Side-Chain Replacements in a Nanobody Against a Bacterial Cupin

The target is a bacterial cupin domain-containing protein, or possibly one domain of it: MAGYYVDIEKRTRENKNFREVLFTGQLIQLVVMSLKPGEEIGLETYVDTDQYISVEDGNGKAIVDEIVYELKPGSALVIPAGTEYNIINTSTTEALKLSTVYIPPDYAEGTIDRTKSEGIGYGRGPDN

The starting nanobody, numbered sequentially along its chain, is: EVQLVESGGGLVQAGGSLRLSCVASGITISNNKMAWYRQPPGNERDWVATILYDWIKYADSVKGRFTVSRDNAKNTLYLQMNSLEPEDTATYYCWDKTERIWGQGTLVTVSS

Here is the predicted structure of the unmutated complex.
Amino acid sequence: MAGYYVDIEKRTRENKNFREVLFTGQLIQLVVMSLKPGEEIGLETYVDTDQYISVEDGNGKAIVDEIVYELKPGSALVIPAGTEYNIINTSTTEALKLSTVYIPPDYAEGTIDRTKSEGIGYGRGPDN
Amino acid sequence: EVQLVESGGGLVQAGGSLRLSCVASGITISNNKMAWYRQPPGNERDWVATILYDWIKYADSVKGRFTVSRDNAKNTLYLQMNSLEPEDTATYYCWDKTERIWGQGTLVTVSS
Repeated sequence: MAGYYVDIEKRTRENKNFREVLFTGQLIQLVVMSLKPGEEIGLETYVDTDQYISVEDGNGKAIVDEIVYELKPGSALVIPAGTEYNIINTSTTEALKLSTVYIPPDYAEGTIDRTKSEGIGYGRGPDN
Repeated sequence: EVQLVESGGGLVQAGGSLRLSCVASGITISNNKMAWYRQPPGNERDWVATILYDWIKYADSVKGRFTVSRDNAKNTLYLQMNSLEPEDTATYYCWDKTERIWGQGTLVTVSS
């Protein structure tokens, strides 16, 4: 398998989908996300997947367990498996643009969720 | 028709062993993220273990006692359960996270 190359900053800024899987390796998965003004990922916990989340554009906050972090372009966040978290776009006018790496993959290869409601149930545990 | 069918459950004394099987039909599970969950009587489903290729992760409560494996030629996922305790009593479910399909479950009862 050849590697995967992308201008991640540009691709993330251009993405309008709530979630889009860009590349699925055996043990790593690259995803881009866009949260509309005021939108949030929603409180969740991945029991078996670590995440690295990078902010490419926009502003927001992350709640990781009980700790609040301010998010701005250049912010990065590592969320270990089993850690409860949420990401909230705090802007009323601009999207929050995220690139995310899942270790190991969590979504089906090539998943595109145009809206948050399309994403419910695909990448979450059976009780969520 | 896509199905996951668990088998191998039963009654066993504490300290005993059981091997559960999950046979997939209508899909190929060799490249899928597969998991075992269990639901103790009157409780929510709890995650037990996940396997994806050679990557395997276990819940702390079963680490060292349970082993997940897969036989791709038989399209089957296994859970070897050793040193069973009464707290392991539950209905055990196979979960294909990639296809989002549950099996029907197999009951394991561990008597003291």

All structures and binding effects described here are computed predictions, not experimental measurements.

Trial 1. The replacement Y53I alters a tyrosine in the binder's CDR2 loop that rests against target Q26. By the score, the variant is far inferior to the baseline, meaning the best design so far, which here is the starting nanobody. No reliable bound arrangement emerges. Isoleucine is shorter and branches near the backbone, so it probably cannot supply the flat face that an aromatic ring offers to glutamine.

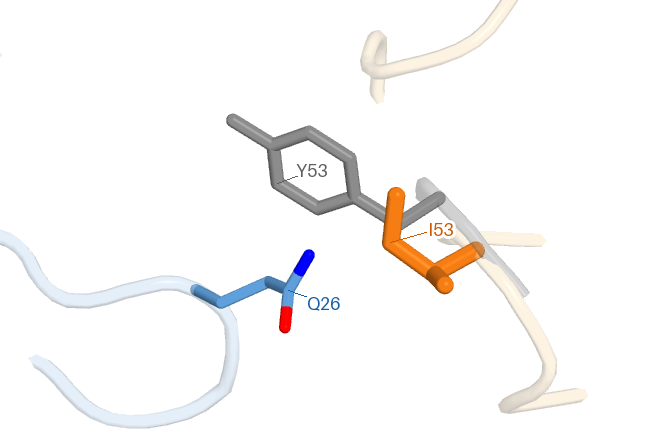
Y53I is shown beside target Q26, with the old side chain gray, the new one orange and target residues blue. In every panel, a dashed line is a polar contact in that particular model; the text follows the consensus of the predictions, so the two can differ.

Trial 2. T50V/R100G changes two binder loops. T50 in CDR2 touches and hydrogen-bonds to target D48, while R100 in CDR3 lies against target Y122. The pair is far inferior by the score and yields no dependable model of the complex. Valine has threonine's shape without its hydroxyl, and glycine has no side chain to lay against tyrosine. Either loss, or both, could be responsible.

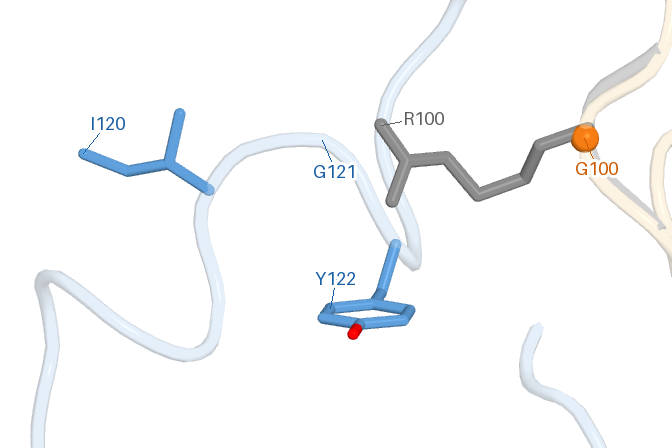
R100G is overlaid on the baseline pose near target I120, G121 and Y122.

Trial 3. K33M replaces a CDR1 lysine that forms salt bridges with target D48 and D106 and hydrogen bonds with target T49 and the backbone of P105. The score marks this variant as far inferior, and its position on the target is uncertain. Methionine keeps a long, flexible chain but lacks the terminal ammonium group, which probably leaves this cluster of oxygen atoms without its partner.

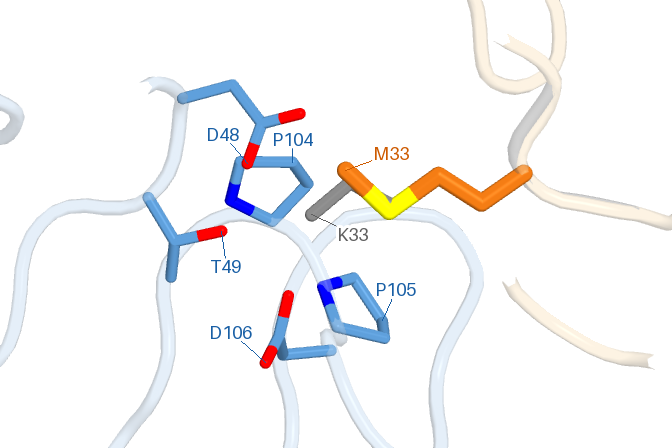
K33M is overlaid on the baseline pose among target D48, T49, P104, P105 and D106.

Trial 4. Binder K57, in CDR2, sits against target D48 and undergoes the replacement K57F. The result is inferior by the score. The phenylalanine touches target D48 and P104, but the binder shifts: its W55 trades contact with target D48 for I103, and its K97 gains a salt bridge to D48. The added contacts bring no net benefit, perhaps because a hydrophobic ring suits the acidic surroundings less well than lysine does.

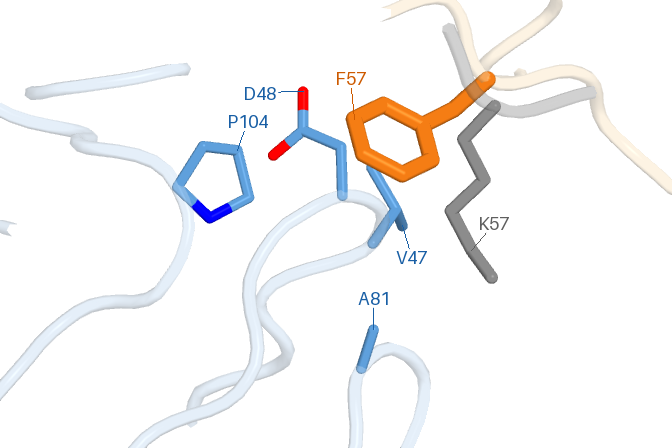
K57F is shown with target V47, D48, A81 and P104.

Trial 5. N31G removes a CDR1 side chain that has no persistent contact with the target. Variant and baseline are about level by the score. Glycine makes no steady contact either, which suggests that the asparagine contributes little. N31 is retained.

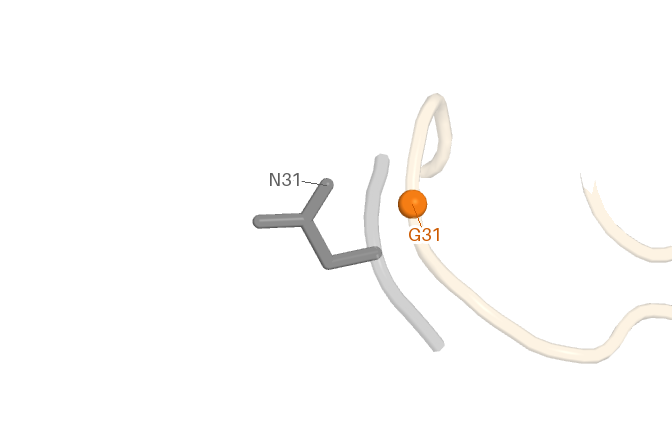
N31G is shown with no target residue close enough to draw.

Trial 6. I56T exchanges a hydrophobic CDR2 residue, also without steady target contact, for a smaller, polar one. This variant is superior by the score and becomes the baseline. Threonine likewise forms no lasting contact, so the interface does not explain the gain. An indirect effect on the loop carrying binder W55 and K57 is one possibility.

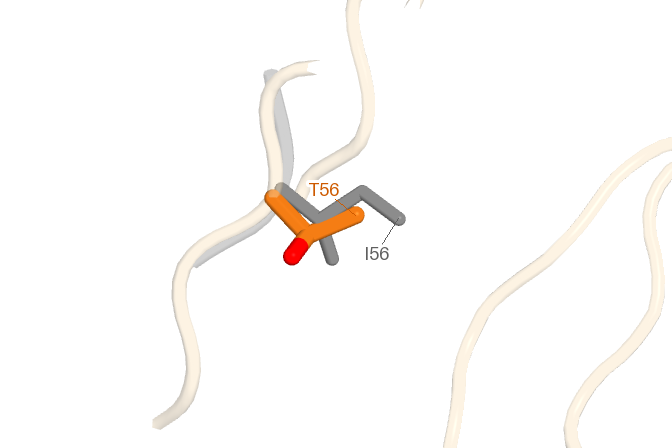
I56T is shown with no target residue within drawing range.

Trial 7. In CDR3, T98R substitutes a long, positively charged side chain for a threonine that does not consistently touch the target. The score places it far below the baseline, and no convincing complex is predicted. With no known contact lost, the cause is unclear, although arginine's charged end may be hard to accommodate here.

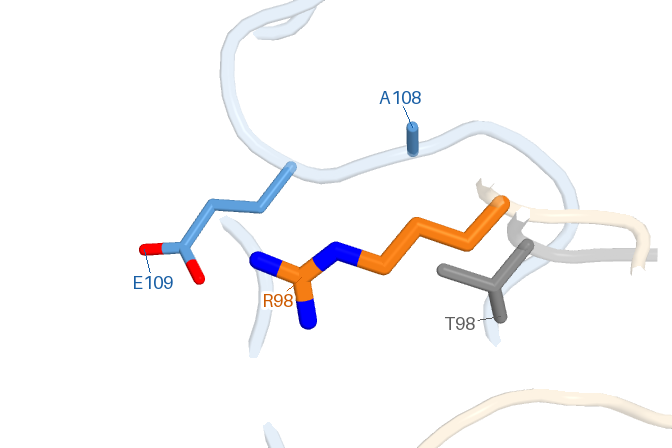
T98R is shown near target A108 and E109.

Trial 8. K97H replaces a CDR3 lysine that forms a salt bridge with target D106. By the score the histidine variant is superior, and it is carried forward along with I56T. H97 lies against D106 and hydrogen-bonds to both its side chain and its backbone, while binder W95 regains a contact with target P126 seen in the starting design. Since binder K33 already supplies a positive charge to D106, a compact hydrogen-bonding ring may be more useful than a second flexible lysine.

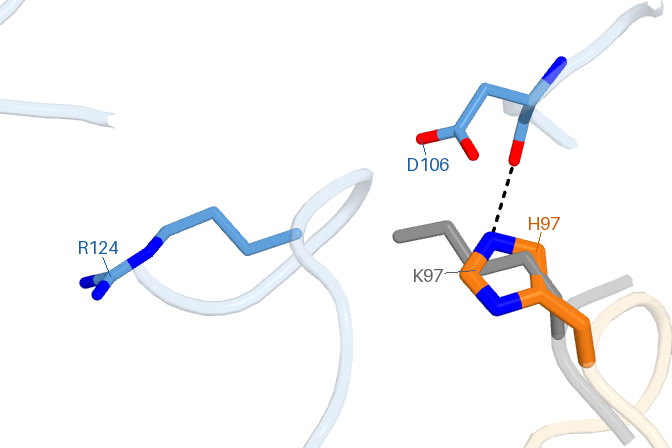
K97H is shown with target D106 and R124.

Trial 9. Y53W enlarges the CDR2 ring that rests on target Q26. The score is essentially unchanged, so tyrosine stays. Tryptophan preserves the contact and adds a hydrogen bond to the Q26 backbone. Taken with trial 1, this suggests that an aromatic face matters here, whereas an extra hydrogen bond need not improve predicted binding.

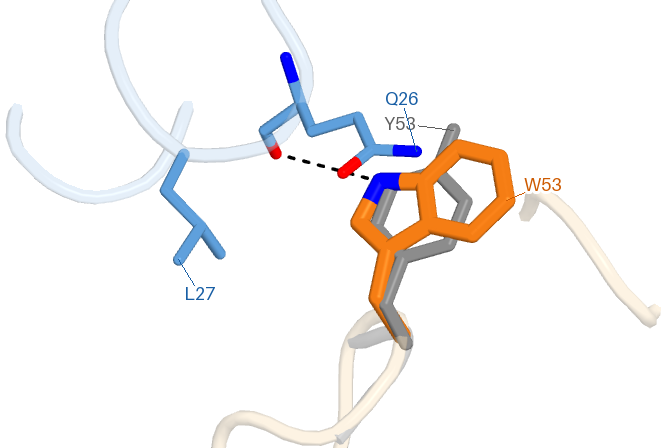
Y53W is shown beside target Q26 and L27.

Trial 10. K33L/T50S alters both the binder lysine that links target D48, T49, P105 and D106 and the binder threonine that hydrogen-bonds to D48. The combination is far inferior by the score, with no trustworthy placement on the target. Serine keeps a hydroxyl, but leucine can make none of lysine's polar interactions. Trial 3 makes the lysine's loss the likelier cause, though the effect of serine is not isolated.

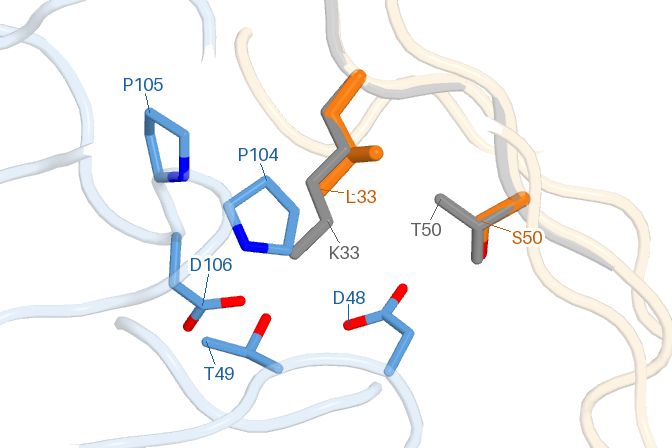
K33L/T50S is overlaid on the baseline pose with target D48, T49, P104, P105 and D106.

Trial 11. K33Y puts a tyrosine at the same CDR1 position, where lysine bridges target D48 and D106. The variant proves far inferior by the score, and the prediction settles on no clear binding geometry. A hydroxyl can donate a hydrogen bond, but on a bulky, neutral ring it probably cannot serve several acceptors as the small ammonium group does.

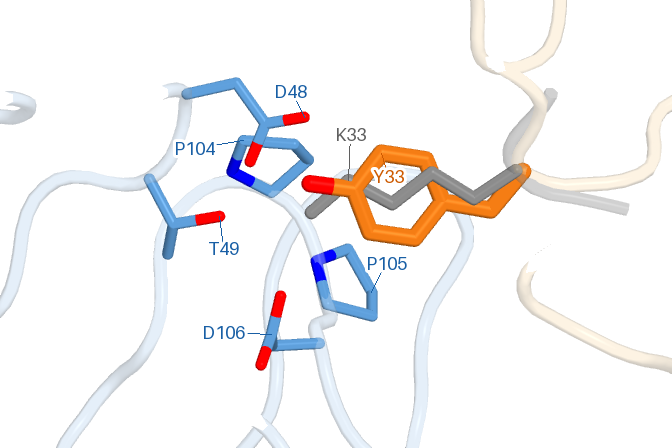
K33Y is overlaid on the baseline pose amid target D48, T49, P104, P105 and D106.

Trial 12. L52N changes a CDR2 leucine that, in the current baseline, nestles against target L27 and P104. The score ranks the replacement as far inferior, and no reliable complex is obtained. Asparagine is roughly similar in shape but polar. Burying its amide against leucine and proline would cost it hydrogen bonds to water, so this site probably needs a hydrophobic side chain.

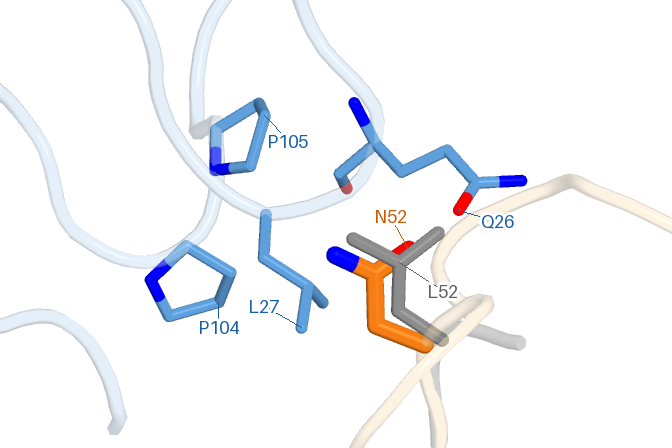
L52N is overlaid on the baseline pose near target Q26, L27, P104 and P105.

Trial 13. T50I/Y53D replaces two CDR2 residues, the threonine hydrogen-bonded to target D48 and the tyrosine on target Q26. Together they are far inferior by the score and leave the binder's placement unresolved. Isoleucine removes a hydroxyl, while aspartate removes a ring and brings negative charge toward an already acidic site. Both are plausible liabilities, but their effects cannot be separated.

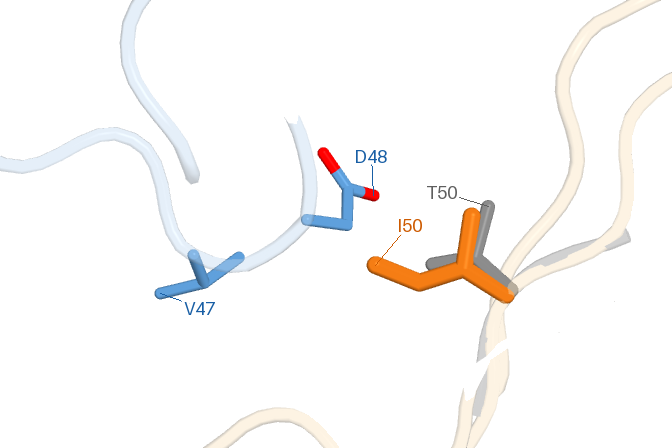
T50I is overlaid on the baseline pose beside target V47 and D48.

Trial 14. T98F/E99D changes adjacent CDR3 residues, neither of which has steady contact with the target. Superior by the score, this variant becomes the baseline and keeps I56T/K97H. F98 lies across target P105, D106, Y107 and A108, while D99 makes no regular contact. The ring's new packing is a plausible source of the gain, but without a single replacement to compare, the credit belongs to the pair. Bulk alone now seems an unlikely explanation for arginine's result in trial 7.

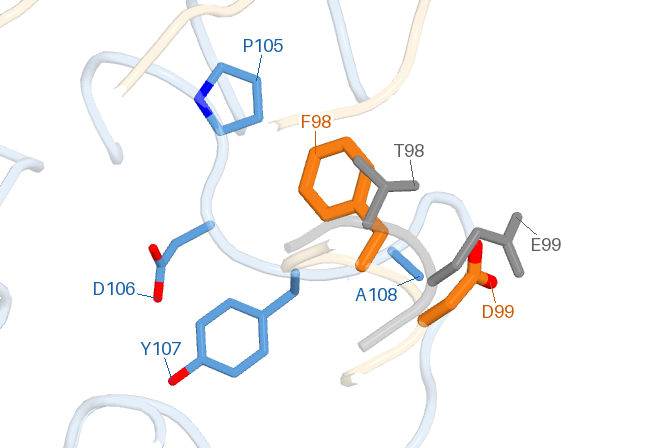
T98F/E99D is shown with target P105, D106, Y107 and A108.

Trial 15. W55F shrinks a CDR2 ring that touches target L27, D48 and P104. The score barely distinguishes it from the baseline, and W55 remains. Phenylalanine keeps only the P104 contact, which suggests that an aromatic ring against this proline supplies most of what the position contributes.

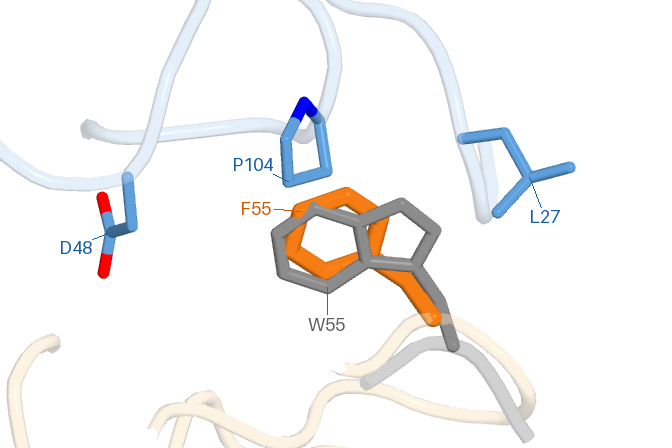
W55F is shown with target L27, D48 and P104.

Trial 16. Y53M substitutes a flexible chain for the binder tyrosine that leans on target Q26. The methionine variant is inferior by the score. M53 only grazes Q26, and binder F98 loses its contact with target P105. Considered alongside isoleucine and tryptophan, methionine supports the inference that this position needs a broad ring and that hydrophobicity alone is insufficient.

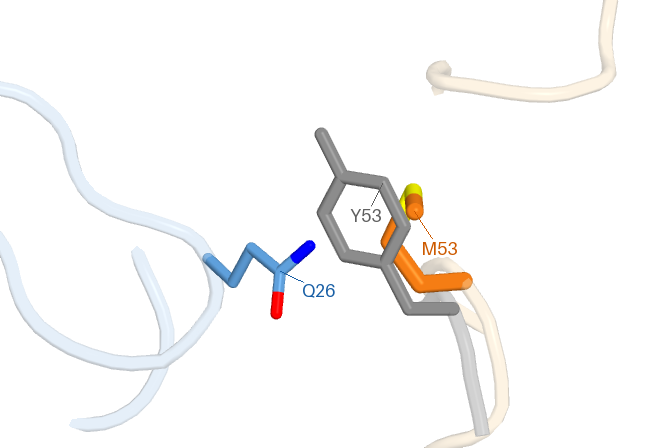
Y53M is shown next to target Q26.

Trial 17. K33R offers a different positive side chain in place of the binder lysine that engages target D48, T49, P105 and D106. By the score it is far inferior. Arginine nevertheless reproduces the salt bridges and hydrogen bonds, and the only contact lost is between binder W55 and target D48. The contacts therefore explain little of so large a drop. The wider guanidinium group may fit poorly, implying that the site selects for lysine's size as well as its charge.

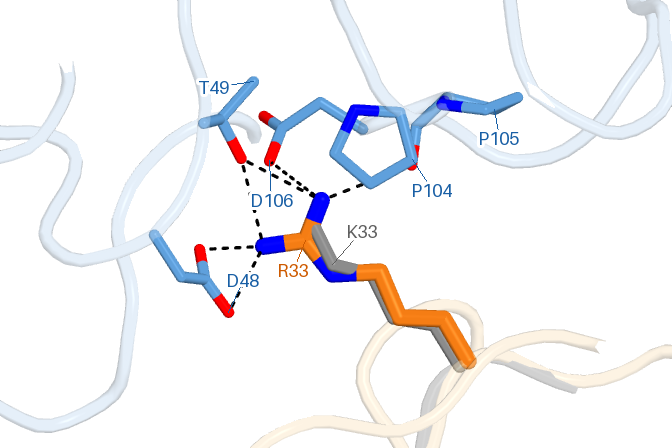
K33R is shown among target D48, T49, P104, P105 and D106.

The best design overall comes from trial 14 and carries I56T/K97H/T98F/E99D. It is far superior to the starting nanobody by the score, although its predicted interface is only moderately certain.

Its sequence is: EVQLVESGGGLVQAGGSLRLSCVASGITISNNKMAWYRQPPGNERDWVATILYDWTKYADSVKGRFTVSRDNAKNTLYLQMNSLEPEDTATYYCWDHFDRIWGQGTLVTVSS

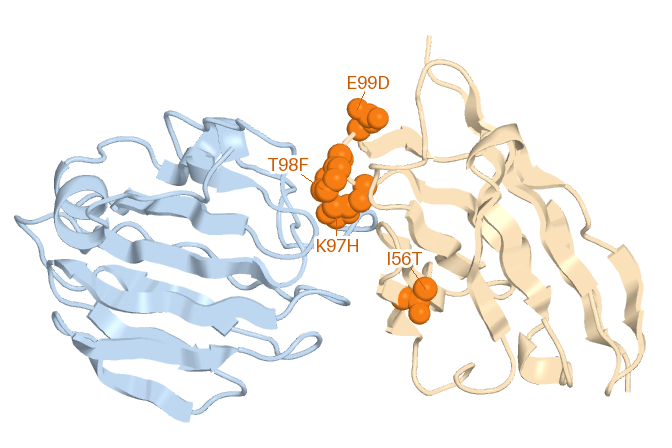
The final complex is shown with the target pale blue, the binder pale orange and the side chains that differ from the start as orange spheres.

The predictions favor a binder that meets the target's two loop aspartates, D48 and D106, with closely fitted polar groups. Lysine at binder position 33 links them, and methionine, tyrosine and even arginine are poor substitutes. Histidine at binder position 97 is preferred to lysine against D106. Near D48, binder K57 is preferred to phenylalanine, and T50 is prudent to keep, although it is only ever replaced in combination.

Around this polar center, the predictions favor hydrophobic and aromatic packing: binder L52 against target P104 and P105, tyrosine or tryptophan at position 53 against Q26, and tryptophan or phenylalanine at position 55 against P104. Binder F98, introduced with D99, covers target P105 through A108, and T56 helps without steady contact. In the final model, binder R100 touches target Y122 and hydrogen-bonds to the G121 backbone, W47 meets target V47 and D48, and Y37, W95 and W102 gather around target P126, though none of these is tested alone. The changes to avoid in the binder, according to the predictions, are replacing K33, putting a polar amide at position 52, giving up the ring at position 53 and placing arginine at position 98.